Q: What is the target, and how does the starting design sit on it?

A: The target is peptidase S14 ClpP from an unclassified Mesorhizobium, possibly just one domain, and the design is a 76-residue minibinder.

Target: MIDDTVVTKALDDLKAVRSGEDDLYVEIDTPGGDADGARRLALEFKLFLKHSGRNGYIIGKNTVYSAGVTVLAAFPKACRFLCPQAVLLIHERRLEKDLVLNGPIRSCLQIVREQLALLETAERLENEGFADLVQGSRTSLEELRDHALTNCYLMAARALELGLVEDIAD

Starting binder: MKRKLYAYADDDYVYVYDEEGNLLARMKRKNAKALLALVLLALLSSEEESSAIQIFSSKELNEKFPIKTKFEFEIN

Predicted complex (target, then binder):
């Protein structure tokens, strides 16, 4: 599960790699977790790859679900790999929040407008992540989003077939 | 704990075996350097703590799996 502890350790490990001269190798096996934490890691990996002059590679082992896919997608397709048994879960972010409208009409309107703005921001960030994932693939952004509506589980071979990863470690 | 891995290559693939002769990985030669490093990471799952994300450098991999058998990969 991606949480603050996992993110902090990963950032510390990345700092150690930055202080050396070696390429970056990442293993991921996660049922998902904190989407914002995953986006933070993804940004740091992208910055490393862009500015370090070094190569970086990532392998998904068994489970690369949800927020884990965000981390995988931070690497270019040519640098993404899966174990043969790995499964990707691609799905839309879920809102699990009760919205209570009880009070003056103006106050209720403001609550709804704030929630709309948050949802629009979340949708934009999700689309950016999906765009990263499909770049260089045989899948369009629209096709990926259609799959994500129904909680798309992709076996490693299928992810390879769609061009979402470079190769299978078979 | 030290583990020995054995790698063999033909024109198209690199094969990685453990000390017991089990085939652990087969990878295309064009990707072999990166894939071998990643296969070594995958072998950590049963002996290592459960972590959602692990990050390694080439130096860290060599320290964790000290070379007893030379791994050589030809990338064209």
């Amino acid at each position: 599960m991606i949480d603050d502890t996992v993110v902090t350790k990963a950032l510390d490990d990345l700092k150690a790699v930055r202080s050396g001269e070696d390429d970056l190798y990442v293993e991921i096996d996660t049922p998902g977790g904190d989407a914002d934490g995953a986006r933070r890691l993804a940004l740091e990996f992208k910055l490393f790859l862009k500015h370090s002059g070094r190569n970086g590679y990532i392998i998904g082992k068994n489970t690369v679900y949800s927020a884990g896919v965000t981390v995988l997608a931070a690497f270019p397709k040519a640098c993404r790999f899966l174990c043969p048994q790995a499964v990707l879960l691609i799905h839309e972010r879920r809102l699990e929040k009760d919205l209570v409208l009880n009070g003056p009409i103006r106050s209720c309107l403001q609550i709804v407008r704030e929630q709309l703005a948050l949802l629009e921001t979340a949708e934009r960030l999700e689309n950016e992540g999906f765009a990263d994932l499909v770049q260089g693939s045989r899948t369009s952004l629209e096709e990926l989003r259609d799959h994500a509506l129904t909680n798309c589980y992709l076996m490693a071979a299928r992810a390879l077939e769609l061009g979402l990863v470079e190769d299978i470690a078979d | 704990m030290k583990r020995k891995l054995y790698a063999y290559a033909d024109d198209d693939y690199v094969y990685v075996y453990d000390e017991e002769g089990n085939l652990l990985a087969r990878m295309k030669r064009k990707n072999a350097k990166a894939l071998l490093a990643l296969v070594l990471l995958a072998l950590l799952s049963s002996e290592e703590e459960s972590s959602a994300i692990q990050i390694f450098s080439s130096k860290e991999l060599n320290e964790k799996f000290p070379i007893k058998t030379k791994f050589e990969f030809e990338i064209n």

All structures and binding changes here are computed predictions, not observations. The binder's fourth strand, residues 53 to 57, pairs with the target strand carrying Tyr25 and Glu27. Its first helix lies across the target's Tyr25, Tyr57, Ile59 and Phe81, while its second also reaches Tyr25.

Q: Binder Ala37, in the first helix, rests against target Tyr25. Is predicted binding lower or higher after A37G?

A: Higher, so this becomes the current lead. Gly37 only grazes Tyr25, but binder Leu38 now meets that ring, and Lys33 forms a backbone hydrogen bond to the tyrosine. Removing the methyl may let the helix settle closer.

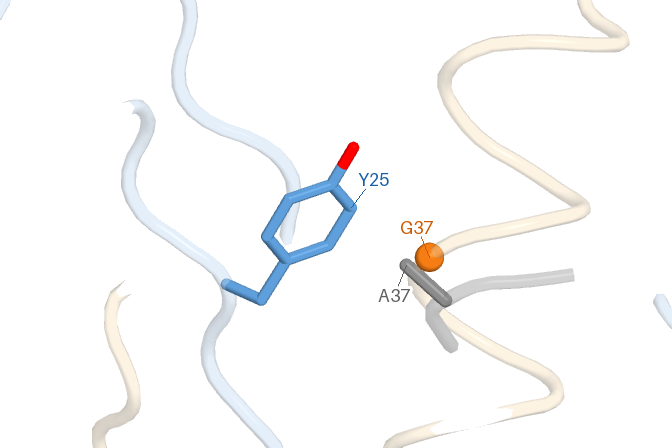
A37G beside target Tyr25, with the old side chain gray, the new one orange and target residues blue. Only one of the repeated predictions is pictured each time, with dashes for its possible hydrogen bonds; the text follows the consensus of the predictions, so the two can differ.

Q: Binder Leu35, in the same helix, touches target Phe81 and Ala169. Is L35F neutral?

A: No, it is predicted to be detrimental. Phe35 keeps no lasting contact with the target, perhaps because its rigid ring cannot fit where leucine does.

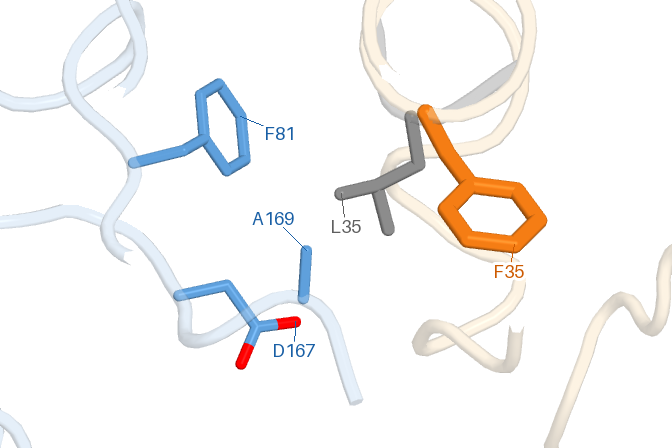
L35F with target Phe81, Asp167 and Ala169.

Q: Binder Leu61, in the second helix, leans on target Tyr25. Claim: L61I binds better than the current lead. Agree or disagree?

A: Disagree; predicted binding is worse. Ile61 still touches Tyr25, and nearby contacts shift without clearly explaining the drop.

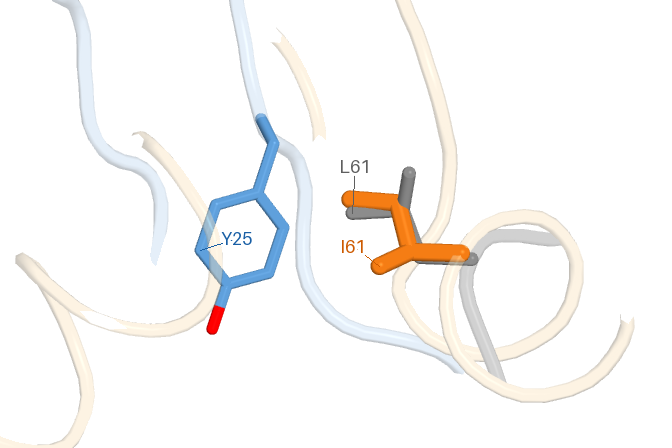
L61I with target Tyr25.

Q: Binder Ile55, on the pairing strand, sits among target Ala10, Asp13, Val26 and Phe45. Does I55V lower or raise binding?

A: Neither; the prediction is essentially the same, and the lead stays. Val55 keeps those neighbors and adds target Leu14, so this pocket seems to accept either branched hydrophobic residue.

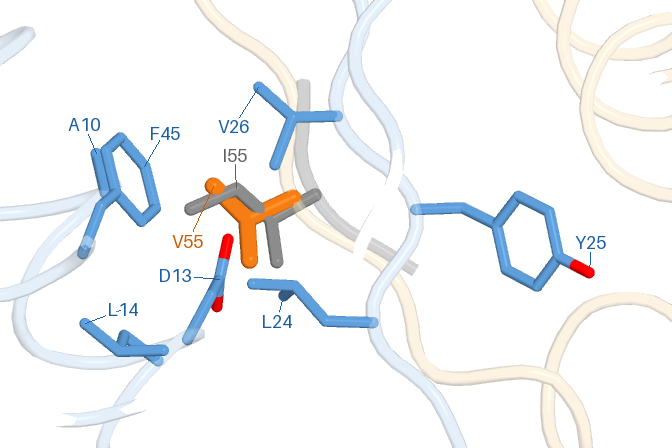
I55V with target Ala10, Asp13, Leu14, Val26 and Phe45.

Q: Binder Ala34, in the first helix, touches target Tyr57 and Phe81, while binder Phe56 pairs its backbone with target Tyr25. Are A34V and F56L together neutral?

A: No, predicted binding is far worse. The binder has no reliable placement, so there are no new contacts to describe. Valine might crowd the aromatic rings, but either change could be responsible.

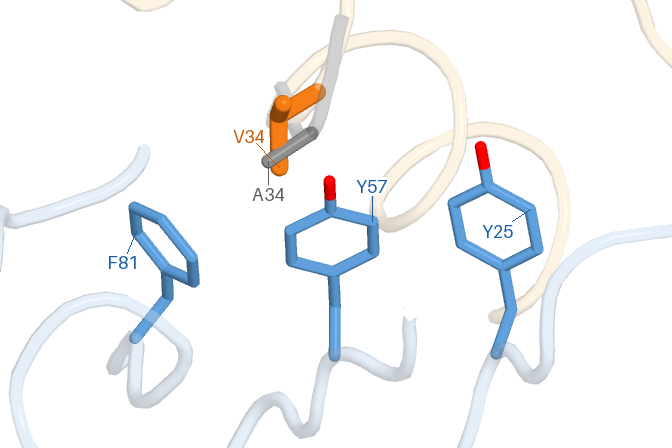
A34V with target Tyr25, Tyr57 and Phe81.

Q: Binder Leu38, in the first helix, contacts target Tyr25, Ile59 and Phe81. Claim: L38Q makes a better binder. Agree?

A: Disagree; it is expected to bind worse. Gln38 retains only Ile59, and new polar links from binder Lys28 and Asn31 to target Asp167 do not compensate. An amide probably suits this hydrophobic patch poorly.

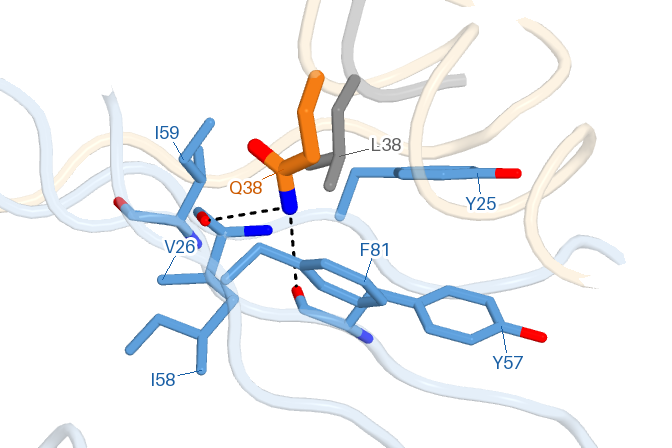
L38Q with target Tyr25, Ile59 and Phe81.

Q: With that same leucine against target Tyr25, Ile59 and Phe81, is binding lower or higher after L38M?

A: Lower, by prediction. Met38 keeps Tyr25 and Ile59 and reaches target Tyr57 and Ile58, but loses Phe81, as glutamine does. Shape apparently matters as well as hydrophobicity.

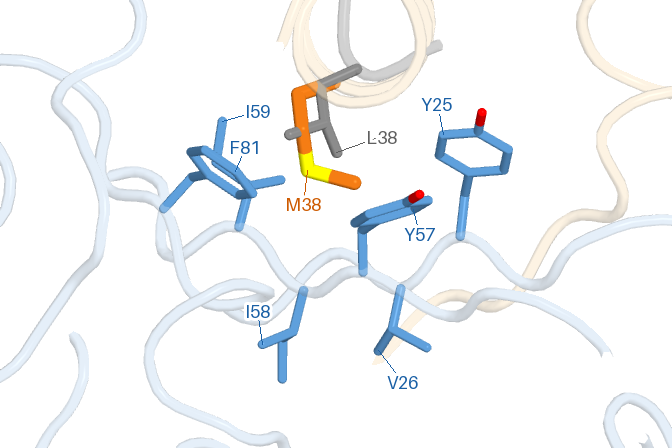
L38M with target Tyr25, Tyr57, Ile58, Ile59 and Phe81.

Q: Binder Ile53, on the pairing strand, nestles among the target's Ile2, Val6, Ile28, Leu41 and Val71. Is I53M neutral?

A: No, it is modelled as detrimental. Met53 trades Ile2, Val6 and Ile28 for target Val26 and Phe45, and binder Gln54 loses a hydrogen bond to target Glu27. The longer, unbranched chain likely fills the pocket differently and less snugly.

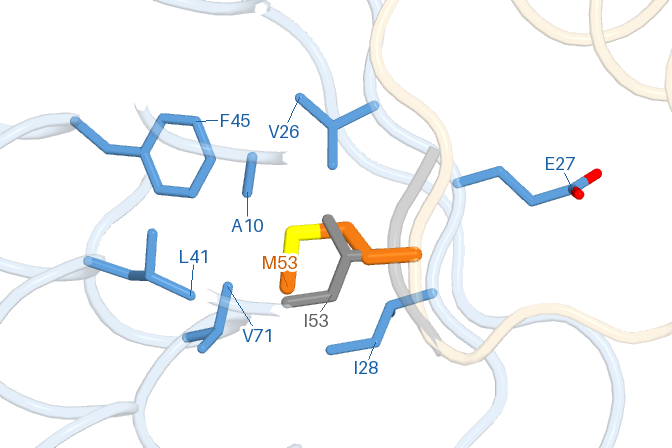
I53M with target Val26, Ile28, Leu41, Phe45 and Val71.

Q: Neither binder Ala42, in the first helix, nor Lys70, in a loop, consistently touches the target. Claim: A42Q with K70D beats the current lead. Agree?

A: Agree, it is predicted to bind better, and both changes carry forward. Gln42 just brushes target Glu27, Ile59 and Cys83, while Asp70 stays clear. Binder Asn31 gains a hydrogen bond to target Asp167, and Gln54 loses one to Glu27. These shifts explain little, and neither change can be credited alone.

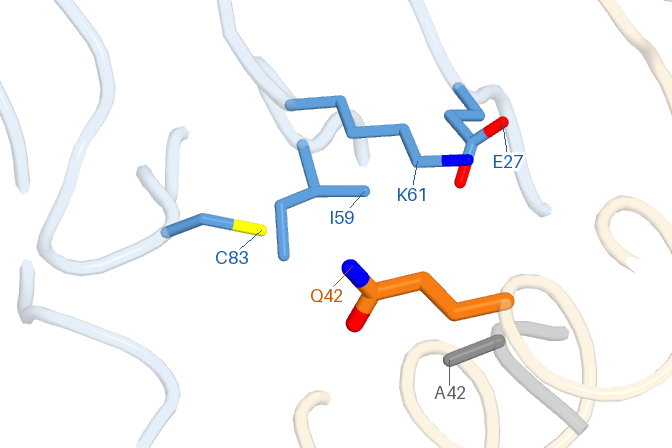
A42Q with target Glu27, Ile59, Lys61 and Cys83.

Q: Binder Asp11 lies in a loop off the interface. Is binding lower or higher after D11E?

A: Neither; computed binding is about equal, so the lead stands. Glu11 keeps the charge and also stays away from the target.

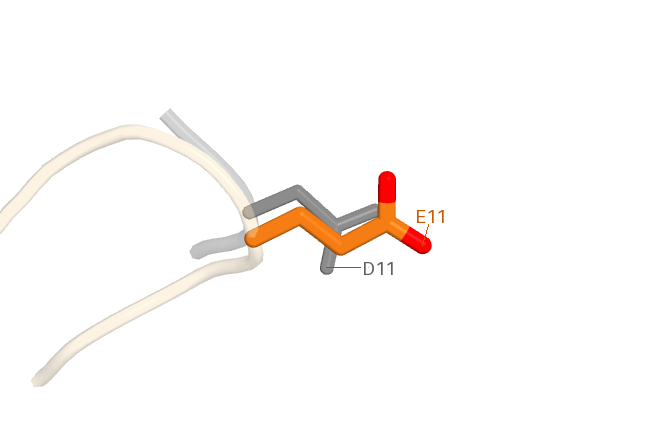
D11E, with no target residue near enough to draw.

Q: Binder Ala52, just before the pairing strand, touches target Val6 and pairs its backbone with Asp29; binder Leu61 meets target Tyr25. Is A52E with L61V neutral?

A: No, predicted binding falls sharply. Glu52 keeps the backbone pairing and hydrogen-bonds to target Thr30 and the backbone of Met1 and Ile2, but leaves Val6. Val61 loses Tyr25. Losing hydrophobic contact or partly burying a charge could outweigh the new bonds, though the two changes cannot be separated.

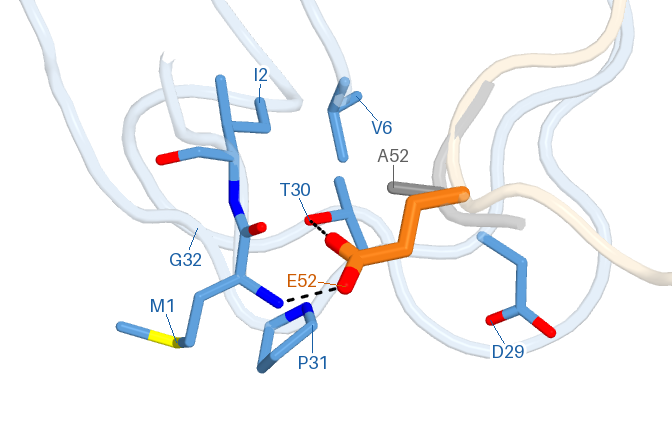
A52E with target Met1, Ile2, Val6, Asp29 and Thr30.

Q: In the binder's second helix, Lys59 touches target Asp22, and Leu61 touches Tyr25. Claim: K59L with L61I improves binding. Agree?

A: Disagree; the prediction is about equal, and neither is kept. Both contacts persist. Since L61I alone fares worse on an earlier lead, either K59L or the intervening changes may offset it.

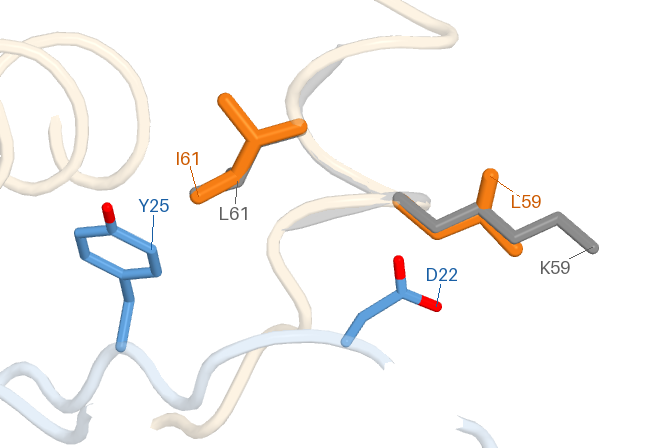
K59L and L61I with target Asp22 and Tyr25.

Q: Binder Leu40, in the first helix, has no regular contact with the target. Is binding lower or higher after L40A?

A: Much higher, by prediction, making this the current lead. Ala40 makes no contact either. However, on the binder's third strand, Ala25 now meets target Ala169, and Arg26 pairs its backbone with target Asp170. Binder Leu35 leaves target Phe81 and Ala169, and Leu38 leaves Tyr57. The smaller side chain may act indirectly, letting the binder's helix and strand reposition.

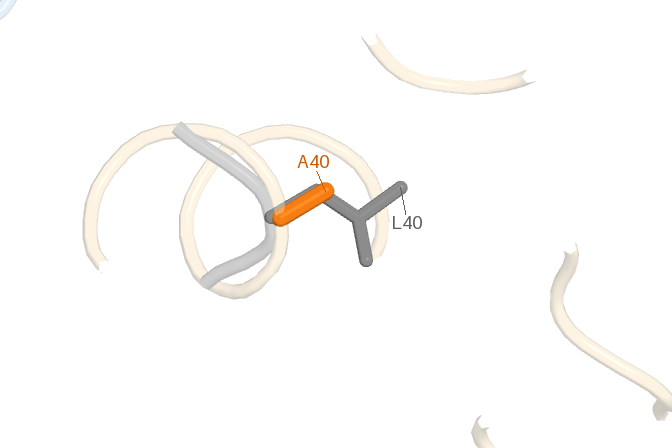
L40A, with no target residue close enough to show.

Q: Binder Ala34 still sits against target Tyr57 and Phe81. Is A34G neutral?

A: No, it brings a large predicted loss. Gly34 loses Phe81 and only skims target Tyr25 and Tyr57, while binder Ala25, Arg26 and Met27 shed contacts. The methyl probably fills a small gap between the rings, and glycine may also loosen the helix.

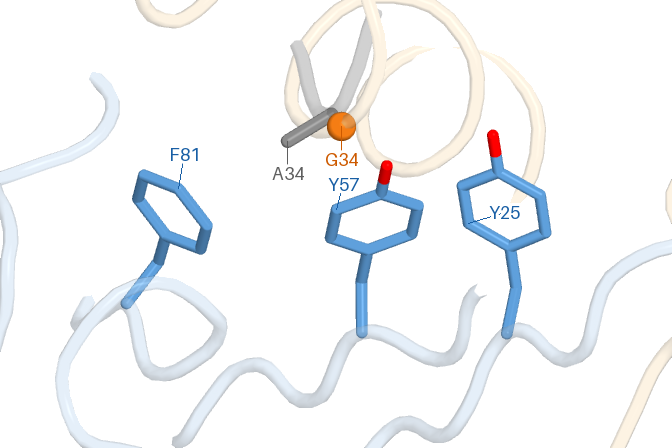
A34G with target Tyr25, Tyr57 and Phe81.

Q: Binder Leu38 still meets target Tyr25, Ile59 and Phe81. Claim: L38F outdoes the current lead. Agree?

A: Disagree; it is predicted to bind far worse. Like methionine, Phe38 gains target Tyr57 and Ile58 but loses Phe81. Binder Ala25 and Arg26 also let go of target Ala169 and Asp170, suggesting that the bulky ring shifts the binder.

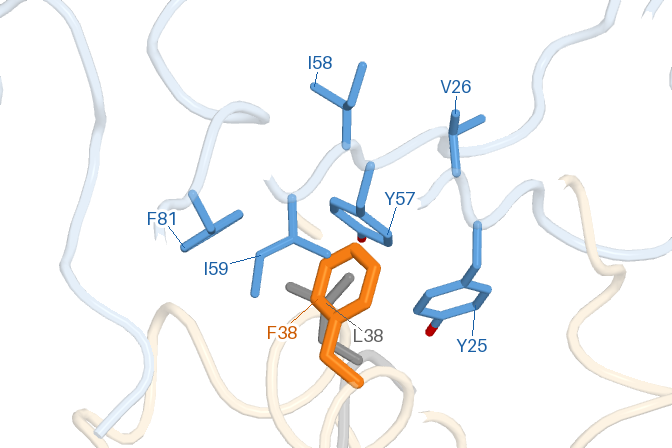
L38F with target Tyr25, Tyr57, Ile58, Ile59 and Phe81.

Q: Which design is best overall?

A: The one carrying A37G, L40A, A42Q and K70D. It is predicted to bind far better than the start, with a confidently modelled interface.

Final binder: MKRKLYAYADDDYVYVYDEEGNLLARMKRKNAKALLGLVALQLLSSEEESSAIQIFSSKELNEKFPIKTDFEFEIN

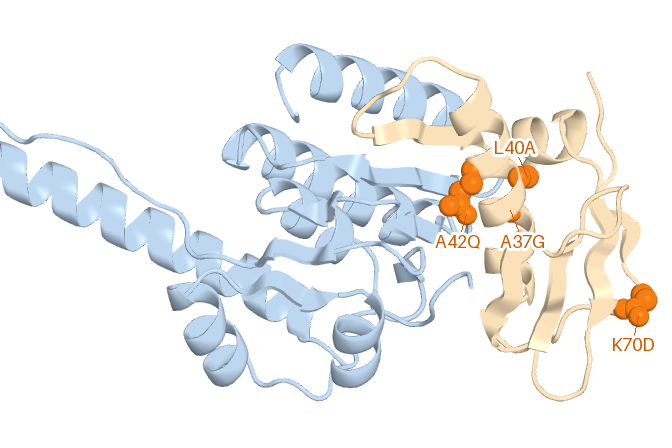
The final complex, with the target pale blue, the binder pale orange and side chains that differ from the start as orange spheres.

Q: What does this target want from a binder?

A: The predictions favor a strand paired along target Tyr25 to Asp29, with branched hydrophobic side chains facing the pocket: isoleucine at binder position 53, and isoleucine or valine at 55. Binder Arg26 and Lys28 add backbone bonds to target Asp170 and Asp167.

On the binder's first helix, they favor alanine at 34 and leucine at 38, both touching target Phe81, with glycine at 37 and alanine at 40. Gln42 and Asp70 are supported only as a pair, and leucine is the safest choice at 61, against target Tyr25.

They disfavor glycine at binder position 34, phenylalanine at 35, methionine at 53, and glutamine, methionine or phenylalanine at 38, along with the combinations A34V with F56L and A52E with L61V. Close fit appears to matter more than extra bulk.